A binder to this site had to cover exposed nonpolar side chains while finding partners for the charged and polar groups among them, since burying such a group unpaired costs it its bonds to water. The target was a stress responsive A/B barrel domain from Lewinellaceae, and the binder was a nanobody. All structures and changes in binding described here were predicted by computation, and none was measured.

Target sequence: MSNAPTPGMIHTVYFWLKPSLSEEERADFVRGAEQLGTVPEVLHFYGGAPAATESRDVTDHSFDYSIHLFFENEAAQLAYQLHPIHLKFVDEQAAKFAVVKVFDSKA

Starting nanobody: ELQLVESGGGLVQAGGSLTVSCAASGDISHIIAMGWSRQAPGKERELVAEISKNGRLFYADTVKGRFTISRDNAKNTLYLQMNSLKPEDTAMYYCAADTYYFDELEIHWGQGTQVTVSG

Numbering ran sequentially along each chain, without an antibody scheme. The nanobody began with all three binding loops, CDR1, CDR2 and CDR3, touching the target. Each step altered the working design, the best so far, and was compared with it. Only improvements were carried forward.

## Step 1: p.Tyr100Gly

The binder bearing p.Tyr100Gly in CDR3 was predicted to underperform the working design by a wide margin. The tyrosine had rested against target Val90, Ala94 and Phe97, and with glycine the binder could not be placed reliably. Losing the ring probably uncovered this nonpolar patch, and glycine may also have loosened the loop.

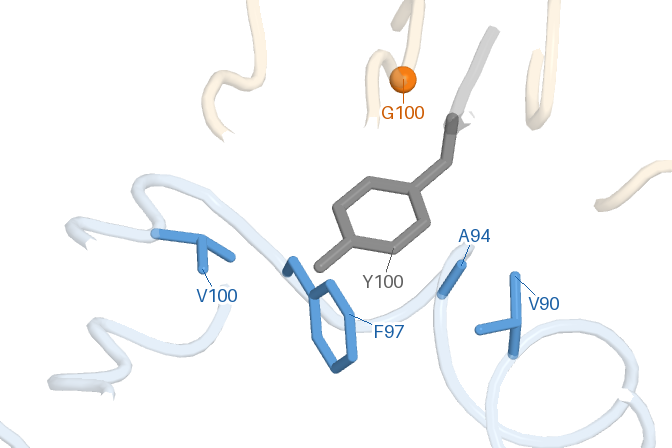
Binder p.Tyr100Gly, with the old side chain in gray, the new residue in orange and target Val90, Ala94, Phe97 and Val100 in blue. Each close-up shows one of several predicted models, with close polar atoms joined by dashes; the text counts only contacts that most of the models share.

## Step 2: p.Ile32Leu and p.Ala33Val

The CDR1 variant with p.Ile32Leu and p.Ala33Val was expected to lose affinity. Ile32 had covered target Ala94 and Ala95, whereas leucine reached only Ala94. Valine pressed on Ala95, which alanine had merely grazed, but binder Asn54 lost its hydrogen bond to the backbone of target Asp91. Neither substitution could be blamed alone.

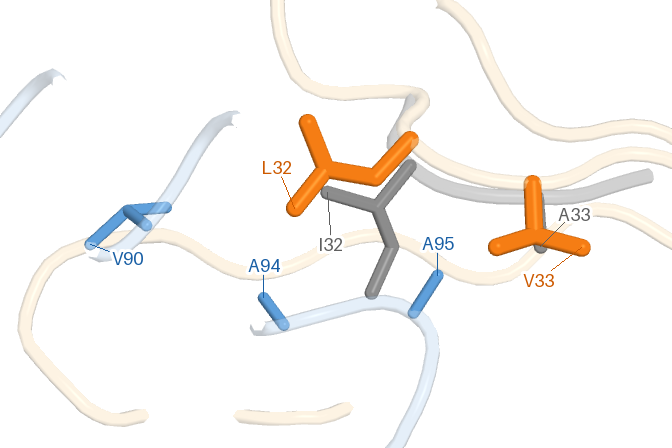
Binder p.Ile32Leu and p.Ala33Val beside target Val90, Ala94 and Ala95.

## Step 3: p.Asp103Asn

For p.Asp103Asn in CDR3, predicted affinity was essentially unaltered. Like aspartate, asparagine hydrogen-bonded to target Gln81 and lay against target Val102. The two side chains are similar in shape but the amide is neutral, so the negative charge appeared dispensable.

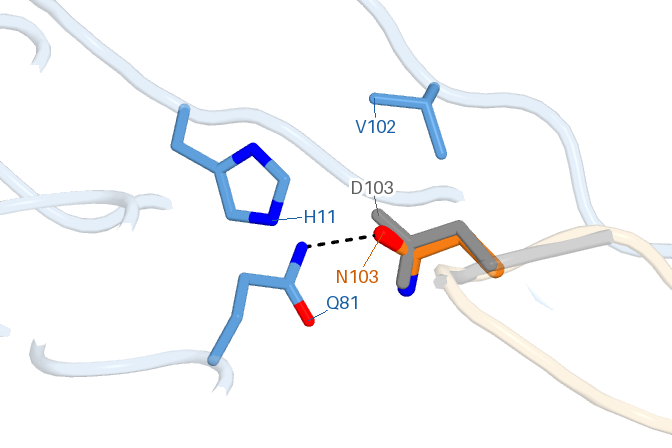
Binder p.Asp103Asn with target His11, Gln81 and Val102.

## Step 4: p.Ile32Gly and p.Asn54His

The binder bearing p.Ile32Gly in CDR1 and p.Asn54His in CDR2 underperformed the working design in the prediction. Glycine gave up target Ala94 and scarcely reached Ala95. Asn54 had hydrogen-bonded to the backbones of target Asp91 and Glu92, while histidine bonded to the backbone and side chain of Asp91 only. Binder Glu50 also gained packing against target Lys18. Lost nonpolar contact was a plausible cost, though the two substitutions were not separated.

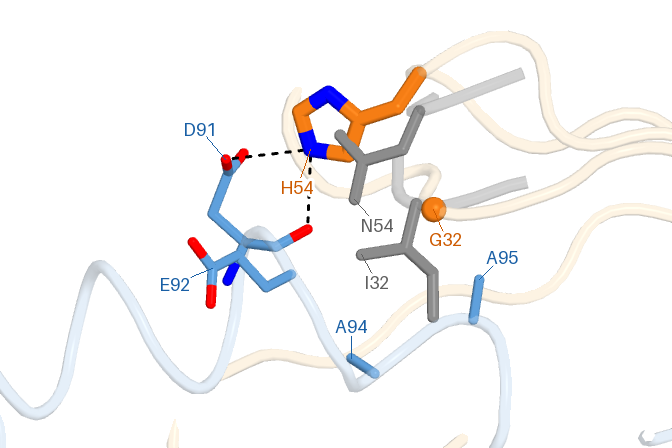
Binder p.Ile32Gly and p.Asn54His near target Asp91, Glu92, Ala94 and Ala95.

## Step 5: p.Asp103Leu

The p.Asp103Leu variant was predicted to lose a great deal of affinity, and no dependable bound structure emerged. Leucine branches like aspartate, but its side chain cannot hydrogen-bond to target Gln81. Set beside the tolerated asparagine, this suggested that the position needed polarity.

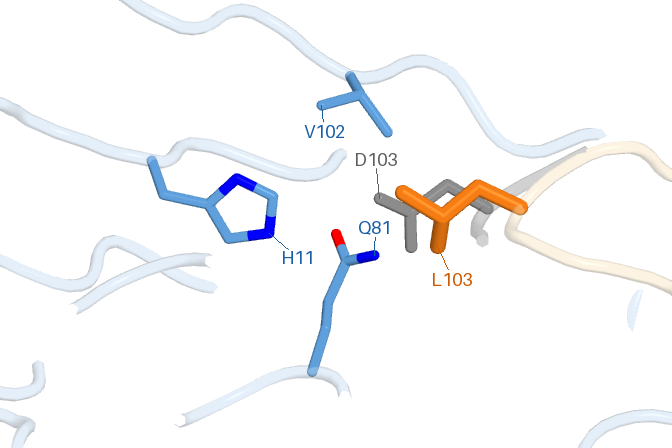
Binder p.Asp103Leu with target His11, Gln81 and Val102.

## Step 6: p.Phe58Leu

With p.Phe58Leu in CDR2, computed affinity stayed about level. Leucine leaned on Ser20, in a target loop, as phenylalanine had. Contact with so small a residue apparently required no aromatic ring.

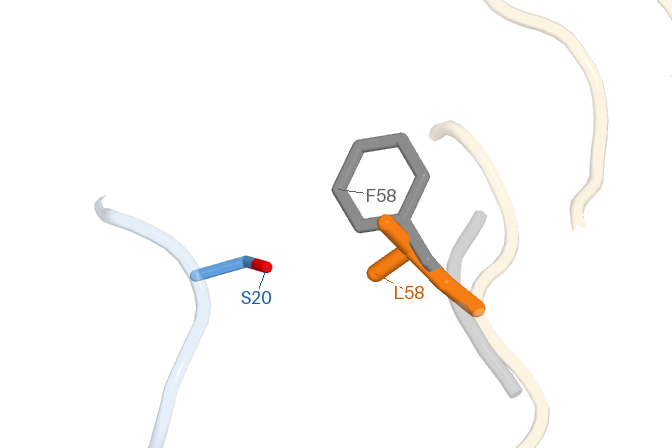
Binder p.Phe58Leu beside target Ser20.

## Step 7: p.Leu105Gly

The binder bearing p.Leu105Gly in CDR3 was predicted to fall far short of the working design. Leucine had sat against target Phe97 and Ala98, and without it the binding mode became uncertain. As at binder position 100, lost hydrophobic burial and a more flexible loop were both reasonable explanations.

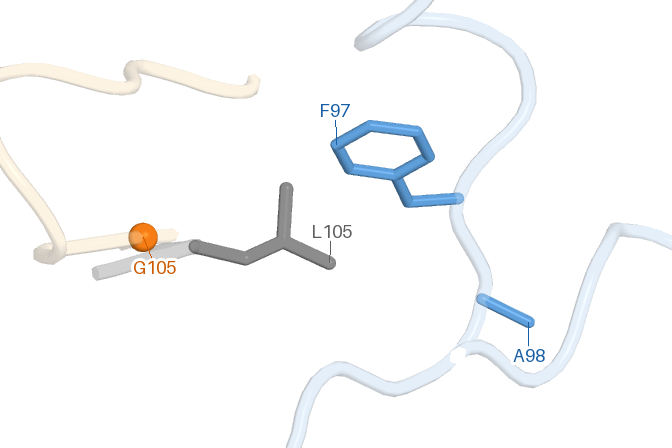
Binder p.Leu105Gly, laid onto the earlier design's pose, with target Phe97 and Ala98.

## Step 8: p.Lys53Asn and p.Phe58Leu

The CDR2 variant with p.Lys53Asn and p.Phe58Leu was expected to keep roughly the affinity of the working design. Lysine had packed against target Asp91 and formed a salt bridge with it, while asparagine made no lasting contact. Binder Asn54 also lost its bond to the Asp91 backbone, and Leu58 again met target Ser20. Since p.Phe58Leu alone had been neutral, the salt bridge seemed to add little, as is common when water competes for surface charges.

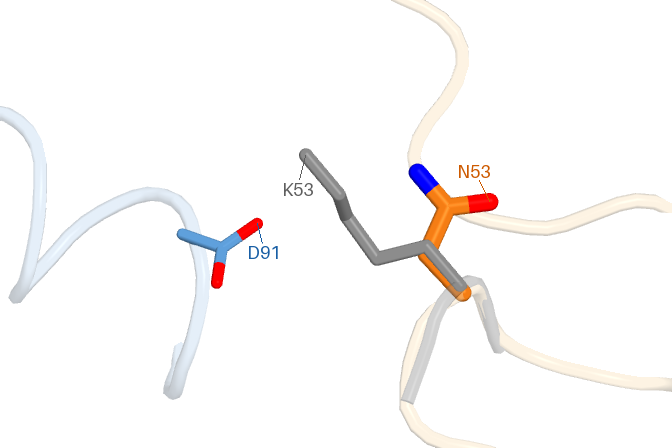
Binder p.Lys53Asn beside target Asp91.

## Step 9: p.Asn54Ser and p.Asp98Glu

For p.Asn54Ser in CDR2 together with p.Asp98Glu in CDR3, predicted affinity improved, and both entered the working design. Serine only brushed target Asp91 and Glu92, giving up asparagine's hydrogen bonds to their backbones. Glutamate preserved aspartate's salt bridge with target Lys18. Its extra methylene may have eased that pairing, but the contacts did not explain the gain or show which substitution supplied it.

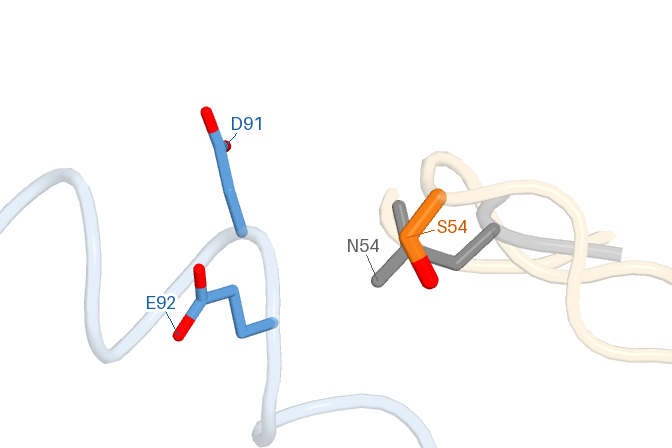
Binder p.Asn54Ser near target Asp91 and Glu92.

## Step 10: p.Phe102Pro

The binder bearing p.Phe102Pro in CDR3 was computed to perform far below the working design. Phenylalanine had spread over Leu78, Gln81 and Leu82 on a target helix, whereas proline hardly reached Gln81. Proline was probably too compact to cover the leucines, and its constrained backbone may have reshaped the loop.

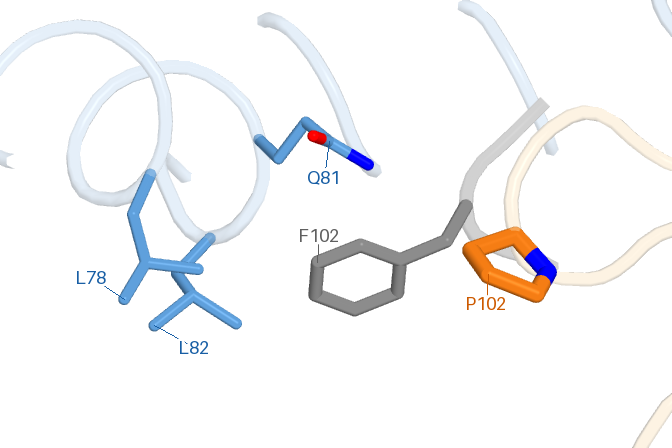
Binder p.Phe102Pro with target Leu78, Gln81 and Leu82.

## Step 11: p.Ile32Phe

The p.Ile32Phe variant was predicted to retain about the same affinity. The ring added target Val90 and Asp91 to isoleucine's contacts with Ala94 and Ala95. Elsewhere, binder Arg56 gained a hydrogen bond to target Ser20, and binder Lys53 stopped packing against Asp91. A broader footprint brought no clear advantage, so isoleucine stayed.

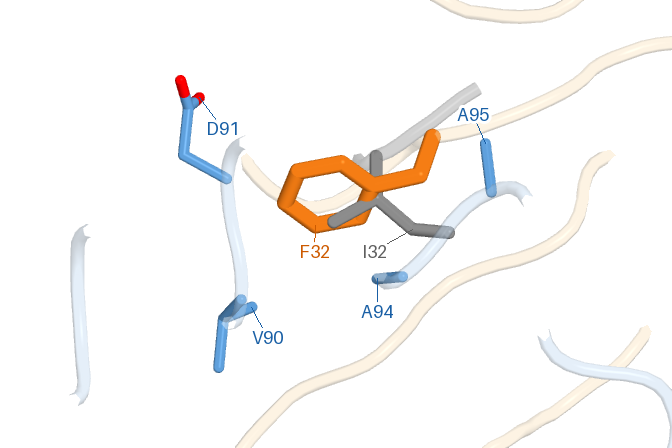
Binder p.Ile32Phe with target Val90, Asp91, Ala94 and Ala95.

## Step 12: p.Asp103Trp

With p.Asp103Trp, modelled affinity was severely compromised. Tryptophan kept a hydrogen bond to target Gln81 and contact with Val102, and also reached target His11, Val13, Phe15 and Val100. However, binder Ile32, Lys53 and Phe102 lost their packing against target Ala95, Asp91 and Gln81, respectively. The bulky indole seemed to fit at the expense of the rest of the interface.

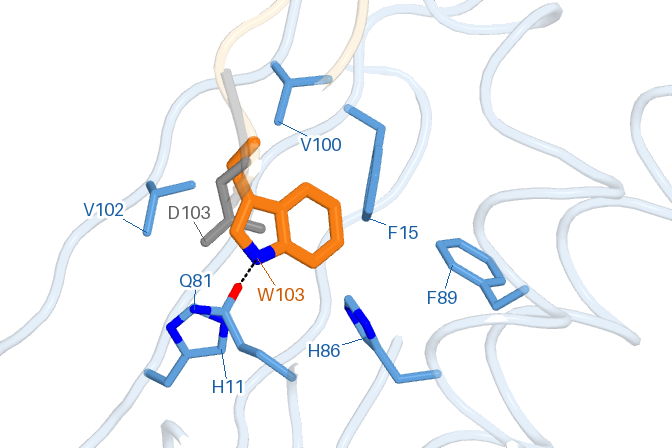
Binder p.Asp103Trp among target His11, Phe15, Gln81, His86, Phe89, Val100 and Val102.

## Step 13: p.Asp103Ser

The binder bearing p.Asp103Ser greatly underperformed the working design in the prediction. Serine only skimmed target Gln81, Val100 and Val102, losing aspartate's hydrogen bond and packing, although binder Arg56 gained a bond to target Ser20. Polarity was apparently insufficient when the side chain was too short to deliver it.

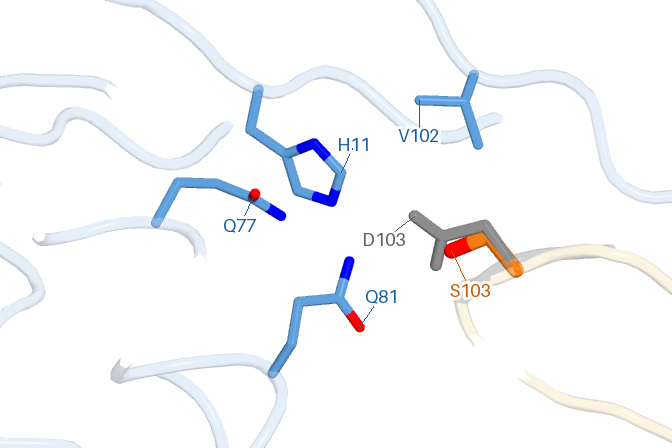
Binder p.Asp103Ser with target His11, Gln77, Gln81 and Val102.

## Step 14: p.Ala33Tyr

The CDR1 variant p.Ala33Tyr was expected to lose affinity heavily. Alanine had made only glancing contact with target Ala95, and tyrosine yielded no trustworthy model of the complex. Crowding was a possible cause, since a residue with little target contact need not have room for a ring.

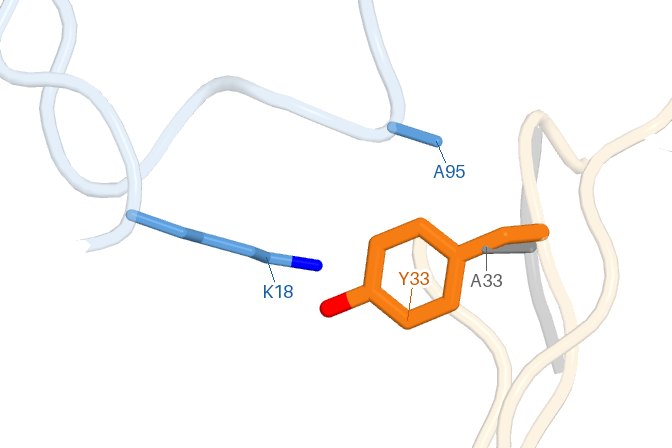
Binder p.Ala33Tyr near target Lys18 and Ala95.

## Step 15: p.Ile32Val

For p.Ile32Val, predicted affinity improved, and valine joined the working design. It held target Ala94 but gave up isoleucine's packing against Ala95, so the contacts did not account for the result. Valine keeps isoleucine's branch next to the backbone with one carbon fewer, which may have let CDR1 settle more comfortably.

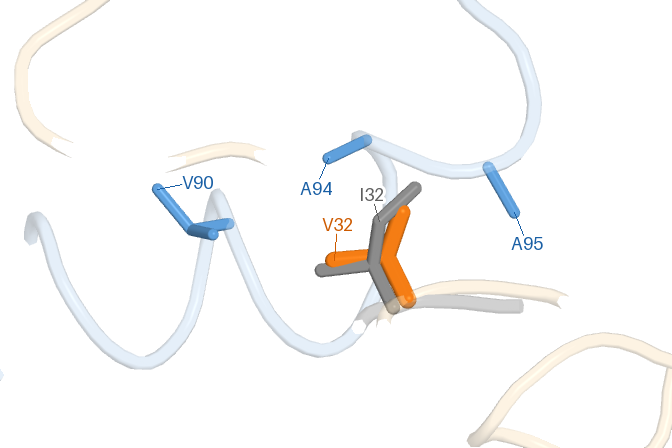
Binder p.Ile32Val beside target Val90, Ala94 and Ala95.

## Step 16: p.Asp103Tyr

The binder bearing p.Asp103Tyr was predicted to trail the working design. Tyrosine went beyond aspartate's contacts, hydrogen-bonding to target His11 and Gln81 and lying against both, as well as Val100 and Val102. Binder Val32 and Leu105 picked up target Ala95 and Val99, respectively, but binder Phe102 came away from target Leu78 and Leu82. As with tryptophan, a large ring here seemed to disturb its neighbour.

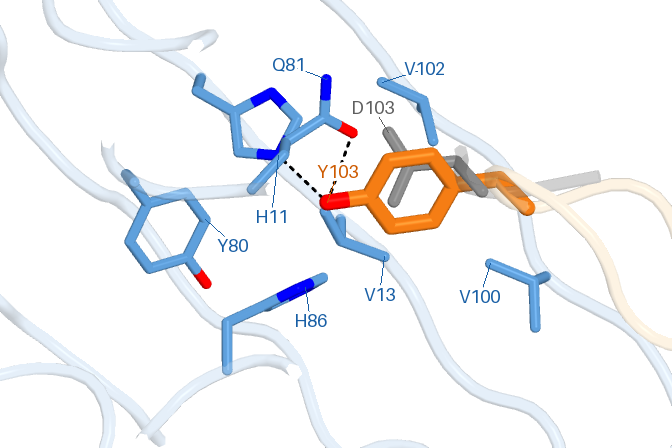
Binder p.Asp103Tyr among target His11, Val13, Tyr80, Gln81, His86, Val100 and Val102.

## Step 17: p.Ser52Trp

The CDR2 variant p.Ser52Trp was predicted to gain affinity and became the working design. Serine had scarcely met target Ala95, whereas tryptophan lay against Leu21, Ala95 and Lys96. Binder Val32 also gained contact with Ala95, and binder Arg56 exchanged packing against target Glu25 for a hydrogen bond to the backbone of target Ser20. The indole probably filled vacant space, burying nonpolar surface that could include the lysine's hydrocarbon stem.

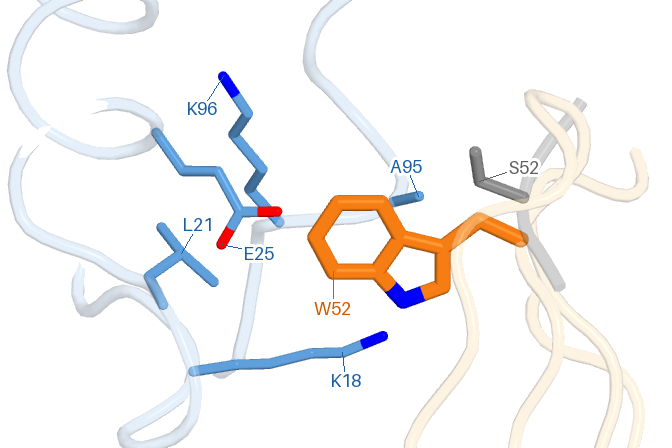
Binder p.Ser52Trp with target Lys18, Leu21, Glu25, Ala95 and Lys96.

## Step 18: p.Glu50Trp and p.Trp52Ile

With p.Glu50Trp and p.Trp52Ile in CDR2, computed affinity was badly compromised, and the binder found no convincing placement. One substitution replaced a salt-bridge partner of target Lys18 with a bulky neutral ring, and the other removed the indole covering target Leu21, Ala95 and Lys96. Either or both could have caused the loss.

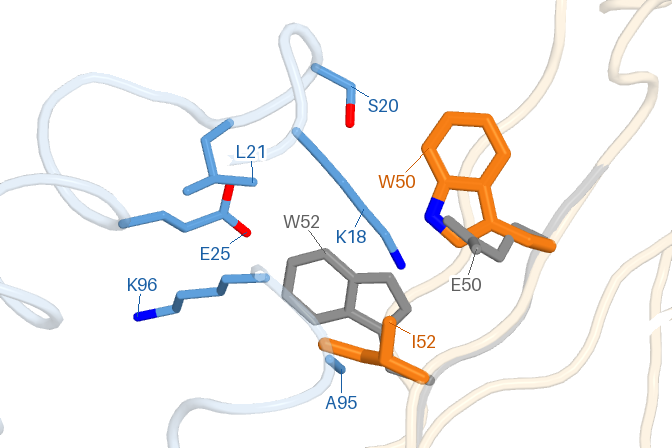
Binder p.Glu50Trp and p.Trp52Ile, laid onto the earlier design's pose, with target Lys18, Ser20, Leu21, Glu25, Ala95 and Lys96.

## What the target wanted from a binder

The best design came from step 17 and carried p.Ile32Val, p.Ser52Trp, p.Asn54Ser and p.Asp98Glu. It was predicted to bind far better than the starting nanobody, with a confidently modelled interface.

Final nanobody: ELQLVESGGGLVQAGGSLTVSCAASGDISHIVAMGWSRQAPGKERELVAEIWKSGRLFYADTVKGRFTISRDNAKNTLYLQMNSLKPEDTAMYYCAAETYYFDELEIHWGQGTQVTVSG

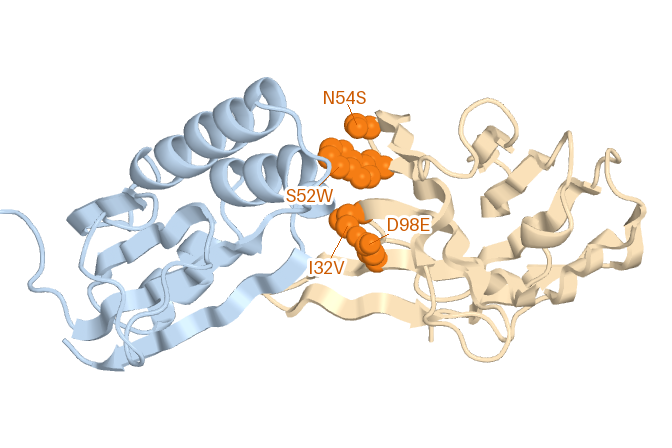
The final complex, with the target in pale blue, the binder in pale orange and side chains differing from the start as orange spheres.

The predictions favored large hydrophobic side chains in CDR3: Tyr100 against target Val90, Ala94, Phe97 and Val100, Phe102 against target Leu78, Gln81 and Leu82, and Leu105 against target Phe97 and Ala98. At binder position 103 they favored a compact polar residue able to reach target Gln81, either aspartate or asparagine.

In the other loops they favored tryptophan at 52, covering target Leu21, Ala95 and Lys96, and valine at 32, beside target Ala94 and Ala95. Binder Glu50 and Glu98 both paired with target Lys18, although neither position was tested alone, and Glu98 was favored only together with Ser54. Binder positions 53 and 58 tolerated the replacements tried.

The predictions argued against glycine at binder position 100 or 105, proline at 102, tyrosine at 33, and the joint change to tryptophan at 50 and isoleucine at 52. They also disfavored shorter, nonpolar or aromatic side chains at 103. Added bulk appeared to pay only where it covered new surface while leaving the main hydrophobic contacts in place.